The binder covered a mostly helical surface of its target, a sunflower (Helianthus annuus) sequence from the pyruvate/phosphoenolpyruvate kinase-like domain superfamily. This patch mixed aromatic, aliphatic and charged side chains and included a short stretch of loop.

Target sequence: MRCCTDELRVRAEELFRTATRDVKHYVEFWKQVPPTEPYRVILGDVRDKLYKTRERARHLLAHDISDVPEETN

Starting design, a 122-residue nanobody numbered sequentially along its chain: QVQLAESGGGLVQAGGSLRLSCAASGRTSSLYVMGWFRQAPGKERDFVAGISLDSGNIYYADSVKGRFTITRDNYKNTLYLQMDSLKPEDTAVYYCKGFYRDYSTGKFEFVWGQGTLVTVSS

In silico complex, binder last:
């Protein structure tokens, strides 16, 4: 099972990196959205999905992948 | 890139109905939100209705609740706005607006269609 464990770790690292980048890009976009933008309510659904995706990836990495960066708000 | 094209506008009597279409093309798998705005003469664009494409949650402006209905055809990547019980104050140019991710830059973007005119006569 070691080769399968290594493949799972690599895939989990890639997922976390991608999900972290997506959250970062969304946060930068959100900073540019005017407070009066009527779409803001709907955009909350997109934010929730992106955060959940990153959280799932972080959970997959929880025990053996200490060098993967975690992005904070 | 994502492009939006509206259709279905026209002249209708008060109390009548119209259905607007917004066809999305290009990298439509990158769309997260689609919605409708309208701009009456001399006014700013106002939100009408929108949908989160992932959750399916639909939102309406108070002025159109109960009269307008969003539906979608995921197969054709098309959003519809069914407008019933139309009033002269619904006269406006109706715009489709999308929210998508540009995968080449990684940035999130808005996109507008060209607009379709709805005129409601008394």
């Amino acid at each position: 099972m070691r080769c399968c464990t290594d493949e799972l770790r690599v895939r989990a690292e890639e997922l976390f990196r991608t999900a972290t980048r997506d959250v970062k890009h969304y946060v930068e976009f959100w900073k540019q959205v005017p407070p009066t933008e009527p779409y803001r309510v709907i955009l909350g659904d997109v934010r929730d999905k992106l955060y959940k995706t990153r959280e799932r990836a972080r959970h997959l990495l929880a025990h053996d992948i200490s060098d993967v960066p975690e992005e904070t708000n | 890139q994502v492009q939006l094209a509206e259709s279905g506008g026209g002249l209708v009597q008060a109390g009548g109905s119209l259905r607007l279409s917004c066809a999305a093309s290009g990298r439509t798998s990158s769309l997260y939100v689609m919605g409708w705005f309208r701009q009456a003469p001399g006014k700013e664009r106002d939100f009408v209705a929108g949908i989160s494409l992932d959750s399916g949650n639909i939102y309406y402006a108070d002025s159109v609740k109960g009269r307008f209905t969003i539906t979608r055809d995921n197969y054709k990547n098309t959003l519809y706005l069914q407008m019933d019980s139309l009033k002269p104050e619904d006269t406006a140019v109706y715009y489709c607006k999308g929210f998508y991710r540009d995968y080449s830059t990684g940035k999130f973007e808005f996109v507008w269609g060209q607009g379709t005119l709805v005129t409601v006569s008394s």

All structures, and the effect of each mutation, were computed rather than measured. Each candidate was made from the working design, the best one up to that point.

## Candidate 1: T105→H

T105→H, in CDR3, was best thought of as neutral for predicted binding. The starting design could not be placed reliably on the target, and the new histidine found no lasting contact. It was not kept.

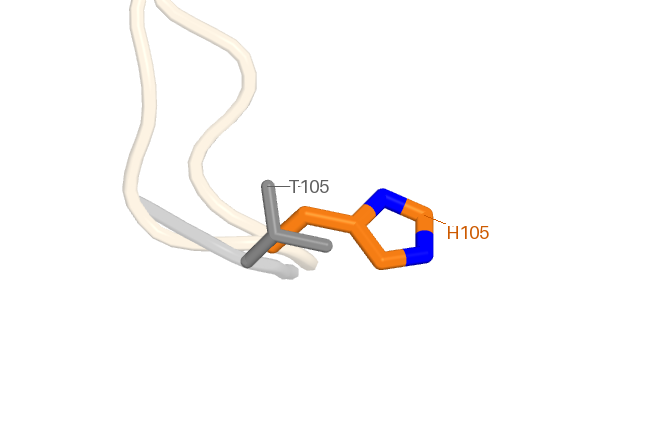
T105→H, with the old side chain gray and the new one orange; target residues, otherwise blue, are too distant to be drawn. In every panel, a dashed line is a polar contact in that particular model; only those that persist from model to model count as bonds in the text.

## Candidate 2: G106→F

Carrying G106→F, the binder was predicted to bind better and became the working design. Its placement was now well defined, with the CDR3 phenylalanine against target R21 and H25. A ring offers arginine and histidine a flat packing surface that glycine lacks, which probably helped.

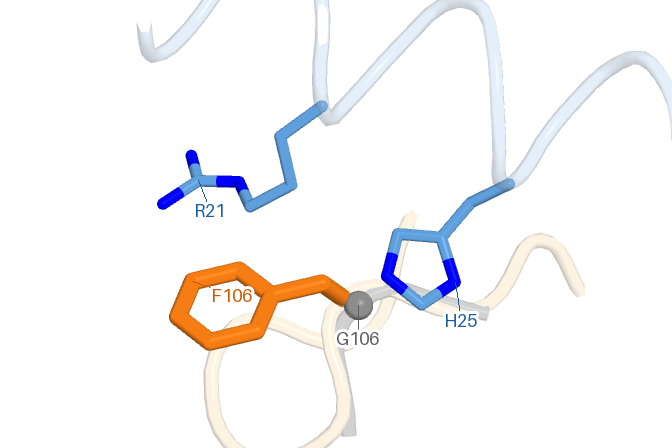
G106→F beside target R21 and H25.

## Candidate 3: F110→H

Once F110→H was made, the modelled grip loosened, and the mutation was dropped. This CDR3 phenylalanine had rested on target F29 and Y39; with the more polar histidine, the binder had no reliable placement.

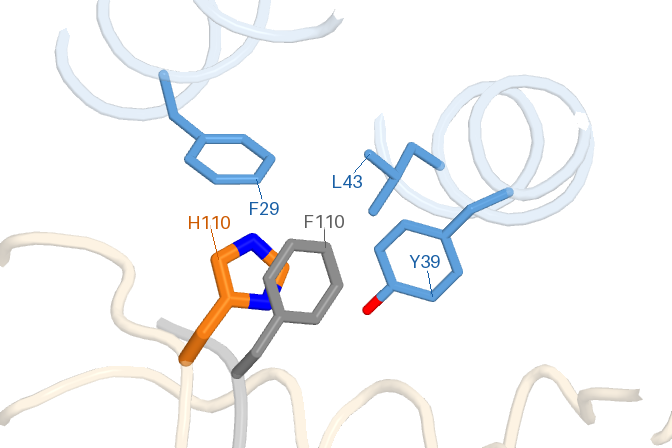
F110→H with target F29, Y39 and L43.

## Candidate 4: Y32→F

Y32→F, in CDR1, counted as neutral for predicted binding and was not kept. Tyrosine had touched target V46 and L50, while phenylalanine reached only V46, suggesting that neither the hydroxyl nor the L50 contact mattered much.

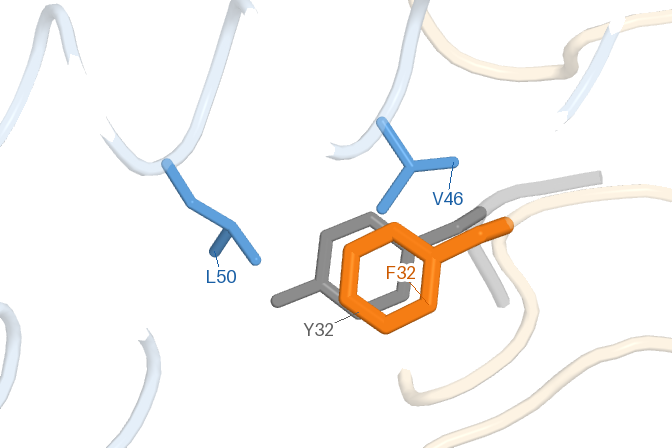
Y32→F near target V46 and L50.

## Candidate 5: F108→N

With F108→N, the binder was predicted to bind far worse, so phenylalanine stayed. Its ring, in CDR3, had nestled among target H25, Y26, F29 and L50. Small, polar asparagine probably could not cover this largely aromatic patch, and the binder's position became uncertain.

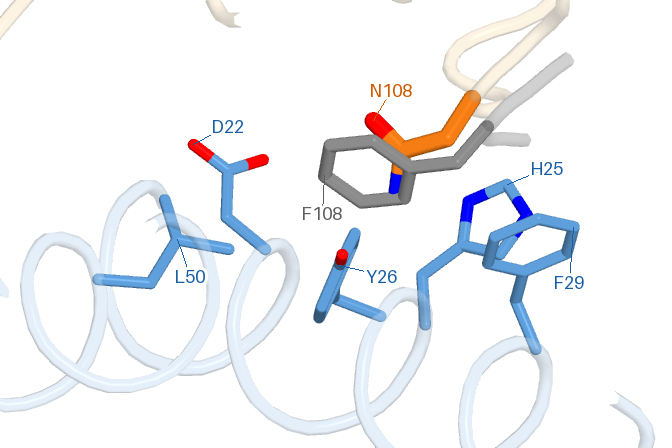
F108→N among target D22, H25, Y26, F29 and L50.

## Candidate 6: F106→S

After F106→S, the expected grip was looser, and the mutation was rejected. Without the ring against target R21 and H25, the binder had no convincing placement, as with the original glycine. This position seemed to need more surface than a small residue offered.

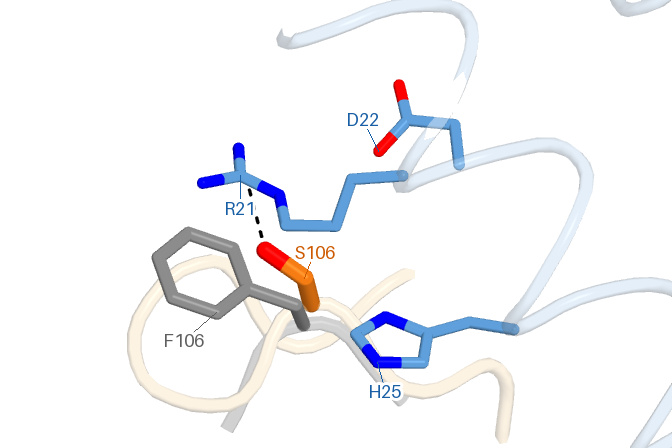
F106→S beside target R21, D22 and H25.

## Candidate 7: R101→Q

R101→Q, in CDR3, amounted to a large upgrade in predicted binding and was carried forward. Arginine had packed against target D22 and formed a salt bridge with it, but also sat near the positive target R21. Neutral glutamine hydrogen-bonded to D22 instead. Relief of charge repulsion may have helped, at least in this sequence.

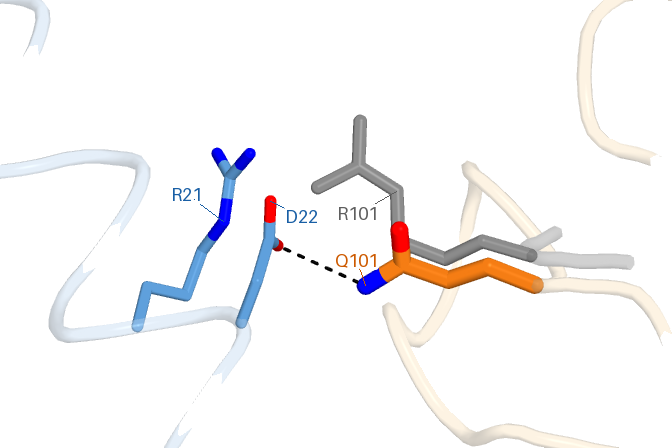
R101→Q with target R21 and D22.

## Candidate 8: D54→S/F99→L/Y103→S

Carrying D54→S/F99→L/Y103→S, the binder bound better in the predictions and became the working design. In CDR2, S54 still touched target K49 but lacked aspartate's salt bridge. In CDR3, L99 kept phenylalanine's contacts with target Y26 and F29 and gave up L43 and V46, while position 103 had no persistent contact before or after.

Elsewhere, binder S52 gained a hydrogen bond to target D45, binder F110 traded target E37 for L43, and binder Y32 and F108 left target L50. This candidate alone could not show which mutation helped.

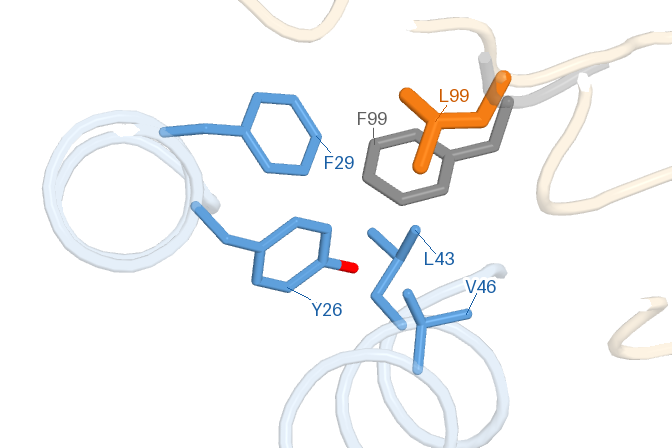
F99→L with target Y26, F29, L43 and V46.

## Candidate 9: L99→F

Once L99→F was made, the computed grip weakened, so leucine stayed. Phenylalanine regained target L43 and V46, and the contacts elsewhere with target L50 and E37 returned, but binder S52 lost its hydrogen bond to target D45. This reversal isolated a benefit of leucine, whose smaller bulk may have let CDR2 sit better.

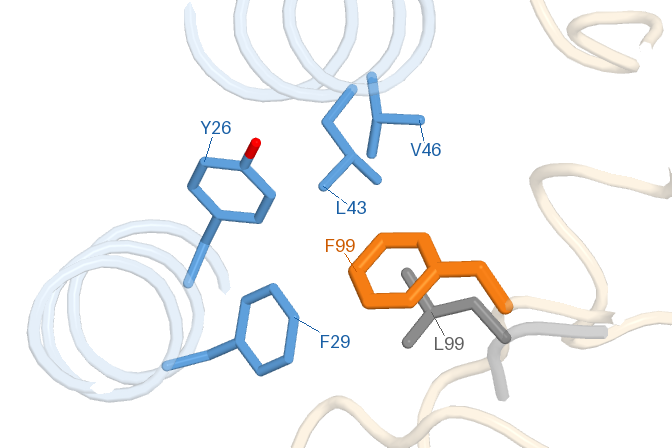
L99→F among target Y26, F29, L43 and V46.

## Candidate 10: F110→S

F110→S came out neutral for predicted binding and was not adopted. The ring had lain against target F29, Y39 and L43, whereas serine only grazed Y39. Binder K97 gained a hydrogen bond to target Y39 but lost its salt bridge to target E37, and binder G35 and F37 lost contacts with target Y39 and P38, respectively. The contacts did not explain why serine was tolerated when histidine, in an earlier design, was not.

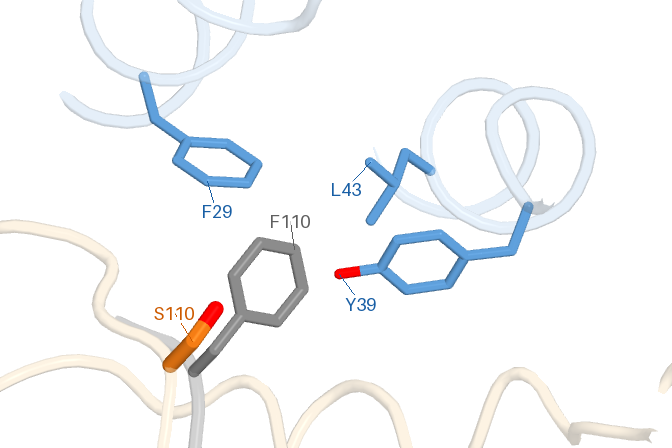
F110→S near target F29, Y39 and L43.

## Candidate 11: G50→Y

Bearing G50→Y in CDR2, the binder was expected to bind worse, and glycine stayed. Glycine had only brushed target I42; tyrosine pressed on target Y39 and I42 and hydrogen-bonded to the backbone of P38 and Y39. However, binder V33, G35 and F37 lost contacts with those last two residues, suggesting that the added bulk disturbed an existing fit.

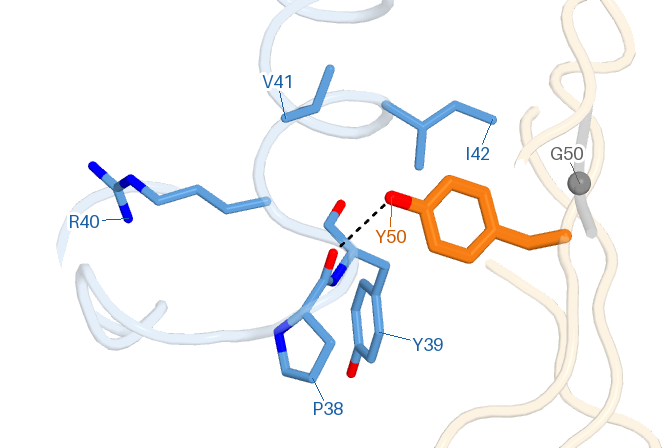
G50→Y beside target P38, Y39, R40, V41 and I42.

## Candidate 12: S54→D/L99→F/F106→G

With S54→D/L99→F/F106→G in place, the predicted grip was far looser, and the set was discarded. D54 restored the salt bridge to target K49 and F99 again reached target L43 and V46, but binder S52 lost its hydrogen bond to target D45. G106 left target R21 and scarcely met H25. The drop exceeded that from L99→F alone, plausibly through loss of the ring at 106, though aspartate's share was not isolated.

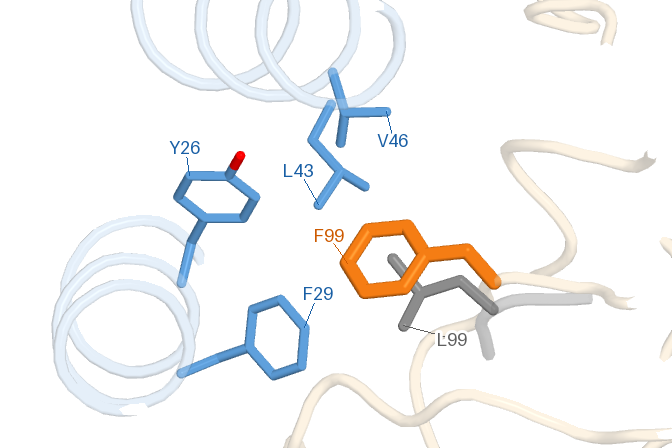
L99→F with target Y26, F29, L43 and V46.

## Candidate 13: Q101→R/F106→G/F110→H

Q101→R/F106→G/F110→H was a large downgrade in predicted binding and was set aside. R101 turned the hydrogen bond to target D22 into a salt bridge. G106 replaced packing on target R21 and H25 with a backbone hydrogen bond to H25, and H110 lost target L43 while hydrogen-bonding to Y39. Binder G35 and S52 also lost their hydrogen bonds to target Y39 and D45. The new polar contacts apparently did not make up for these losses, but no single mutation could be blamed.

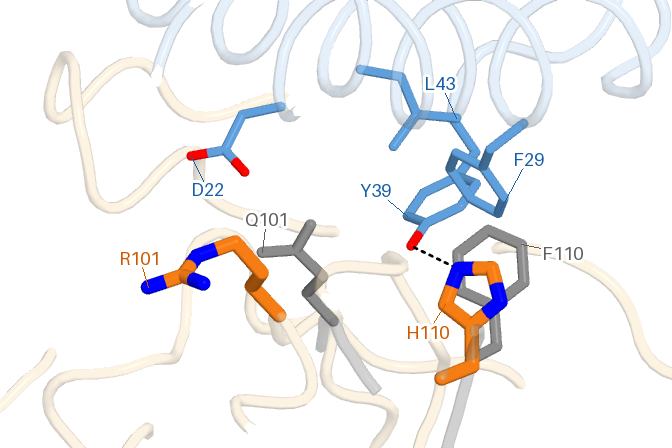
F110→H and Q101→R with target D22, F29, Y39 and L43.

## Candidate 14: N57→D

Carrying N57→D in CDR2, the binder was predicted to bind like the working design, which stayed unchanged. Asparagine's hydrogen bond to target D45 gave way to neighbouring negative charges, and D45 also lost its packing with binder S52 and hydrogen bond from binder Y59. These contacts left the lack of a penalty unexplained.

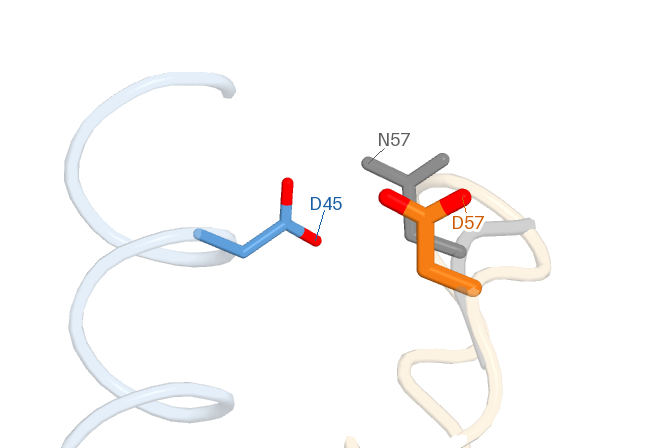
N57→D beside target D45.

## Candidate 15: Q101→R

Once Q101→R was made alone, the modelled grip was about as tight as before, and glutamine was retained. Arginine again formed a salt bridge with target D22 in place of the hydrogen bond, close to target R21. Glutamine's earlier advantage therefore seemed to depend on the surrounding sequence, and repulsion alone could not account for it.

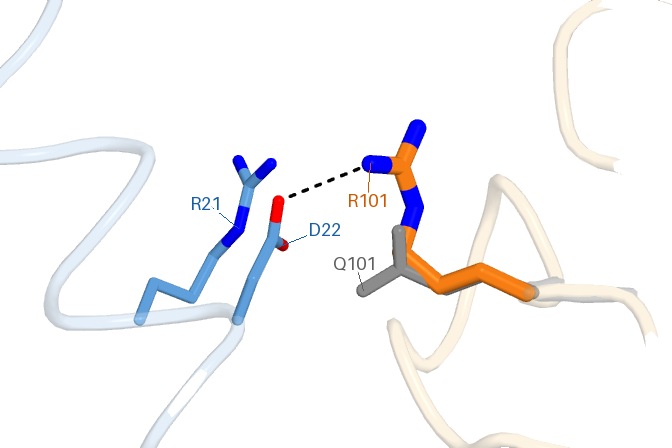
Q101→R near target R21 and D22.

## Candidate 16: F106→Y

F106→Y could be regarded as neutral for predicted binding and was not carried forward. Tyrosine lay against target R21 and H25 as phenylalanine had, suggesting that the ring mattered and the hydroxyl added little.

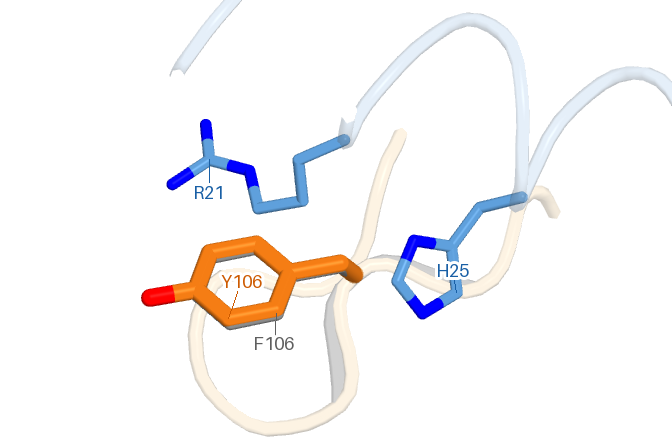
F106→Y with target R21 and H25.

## The final design and what the target favored

The best design was candidate 8, which carried D54→S/F99→L/R101→Q/Y103→S/G106→F relative to the start. It had a confidently modelled interface and was predicted to bind far better than the starting design.

Final sequence: QVQLAESGGGLVQAGGSLRLSCAASGRTSSLYVMGWFRQAPGKERDFVAGISLSSGNIYYADSVKGRFTITRDNYKNTLYLQMDSLKPEDTAVYYCKGLYQDSSTFKFEFVWGQGTLVTVSS

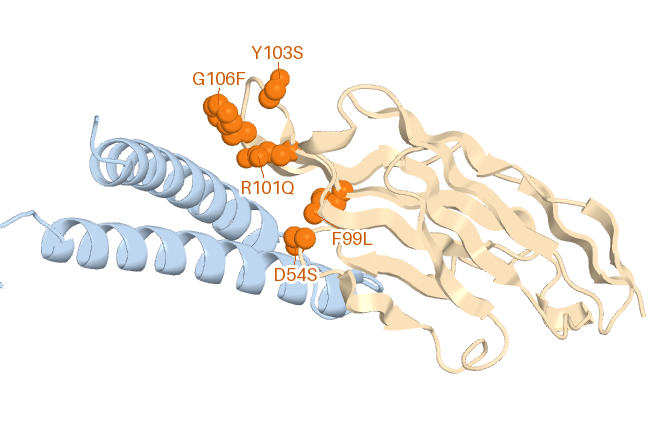
The final complex, with the target pale blue, the binder pale orange and side chains changed from the start as orange spheres.

The predictions favored aromatic rings in CDR3: phenylalanine at 108 against target H25, Y26 and F29, and phenylalanine or tyrosine at 106 against target R21 and H25. At binder position 99, leucine suited target Y26 and F29. Glutamine at 101, facing target D22, matched or beat arginine depending on the background, while position 110 accepted phenylalanine or serine.

Beyond these, binder V33, G35, F37, F47 and K97 gathered around target Y39, and binder S52, S55, N57 and Y59 offered polar side chains to target D45, although N57 proved replaceable. The predictions disfavored small residues at binder position 106, asparagine at 108, histidine at 110, and bulky rings at 50 or 99, where extra local contacts came with losses elsewhere.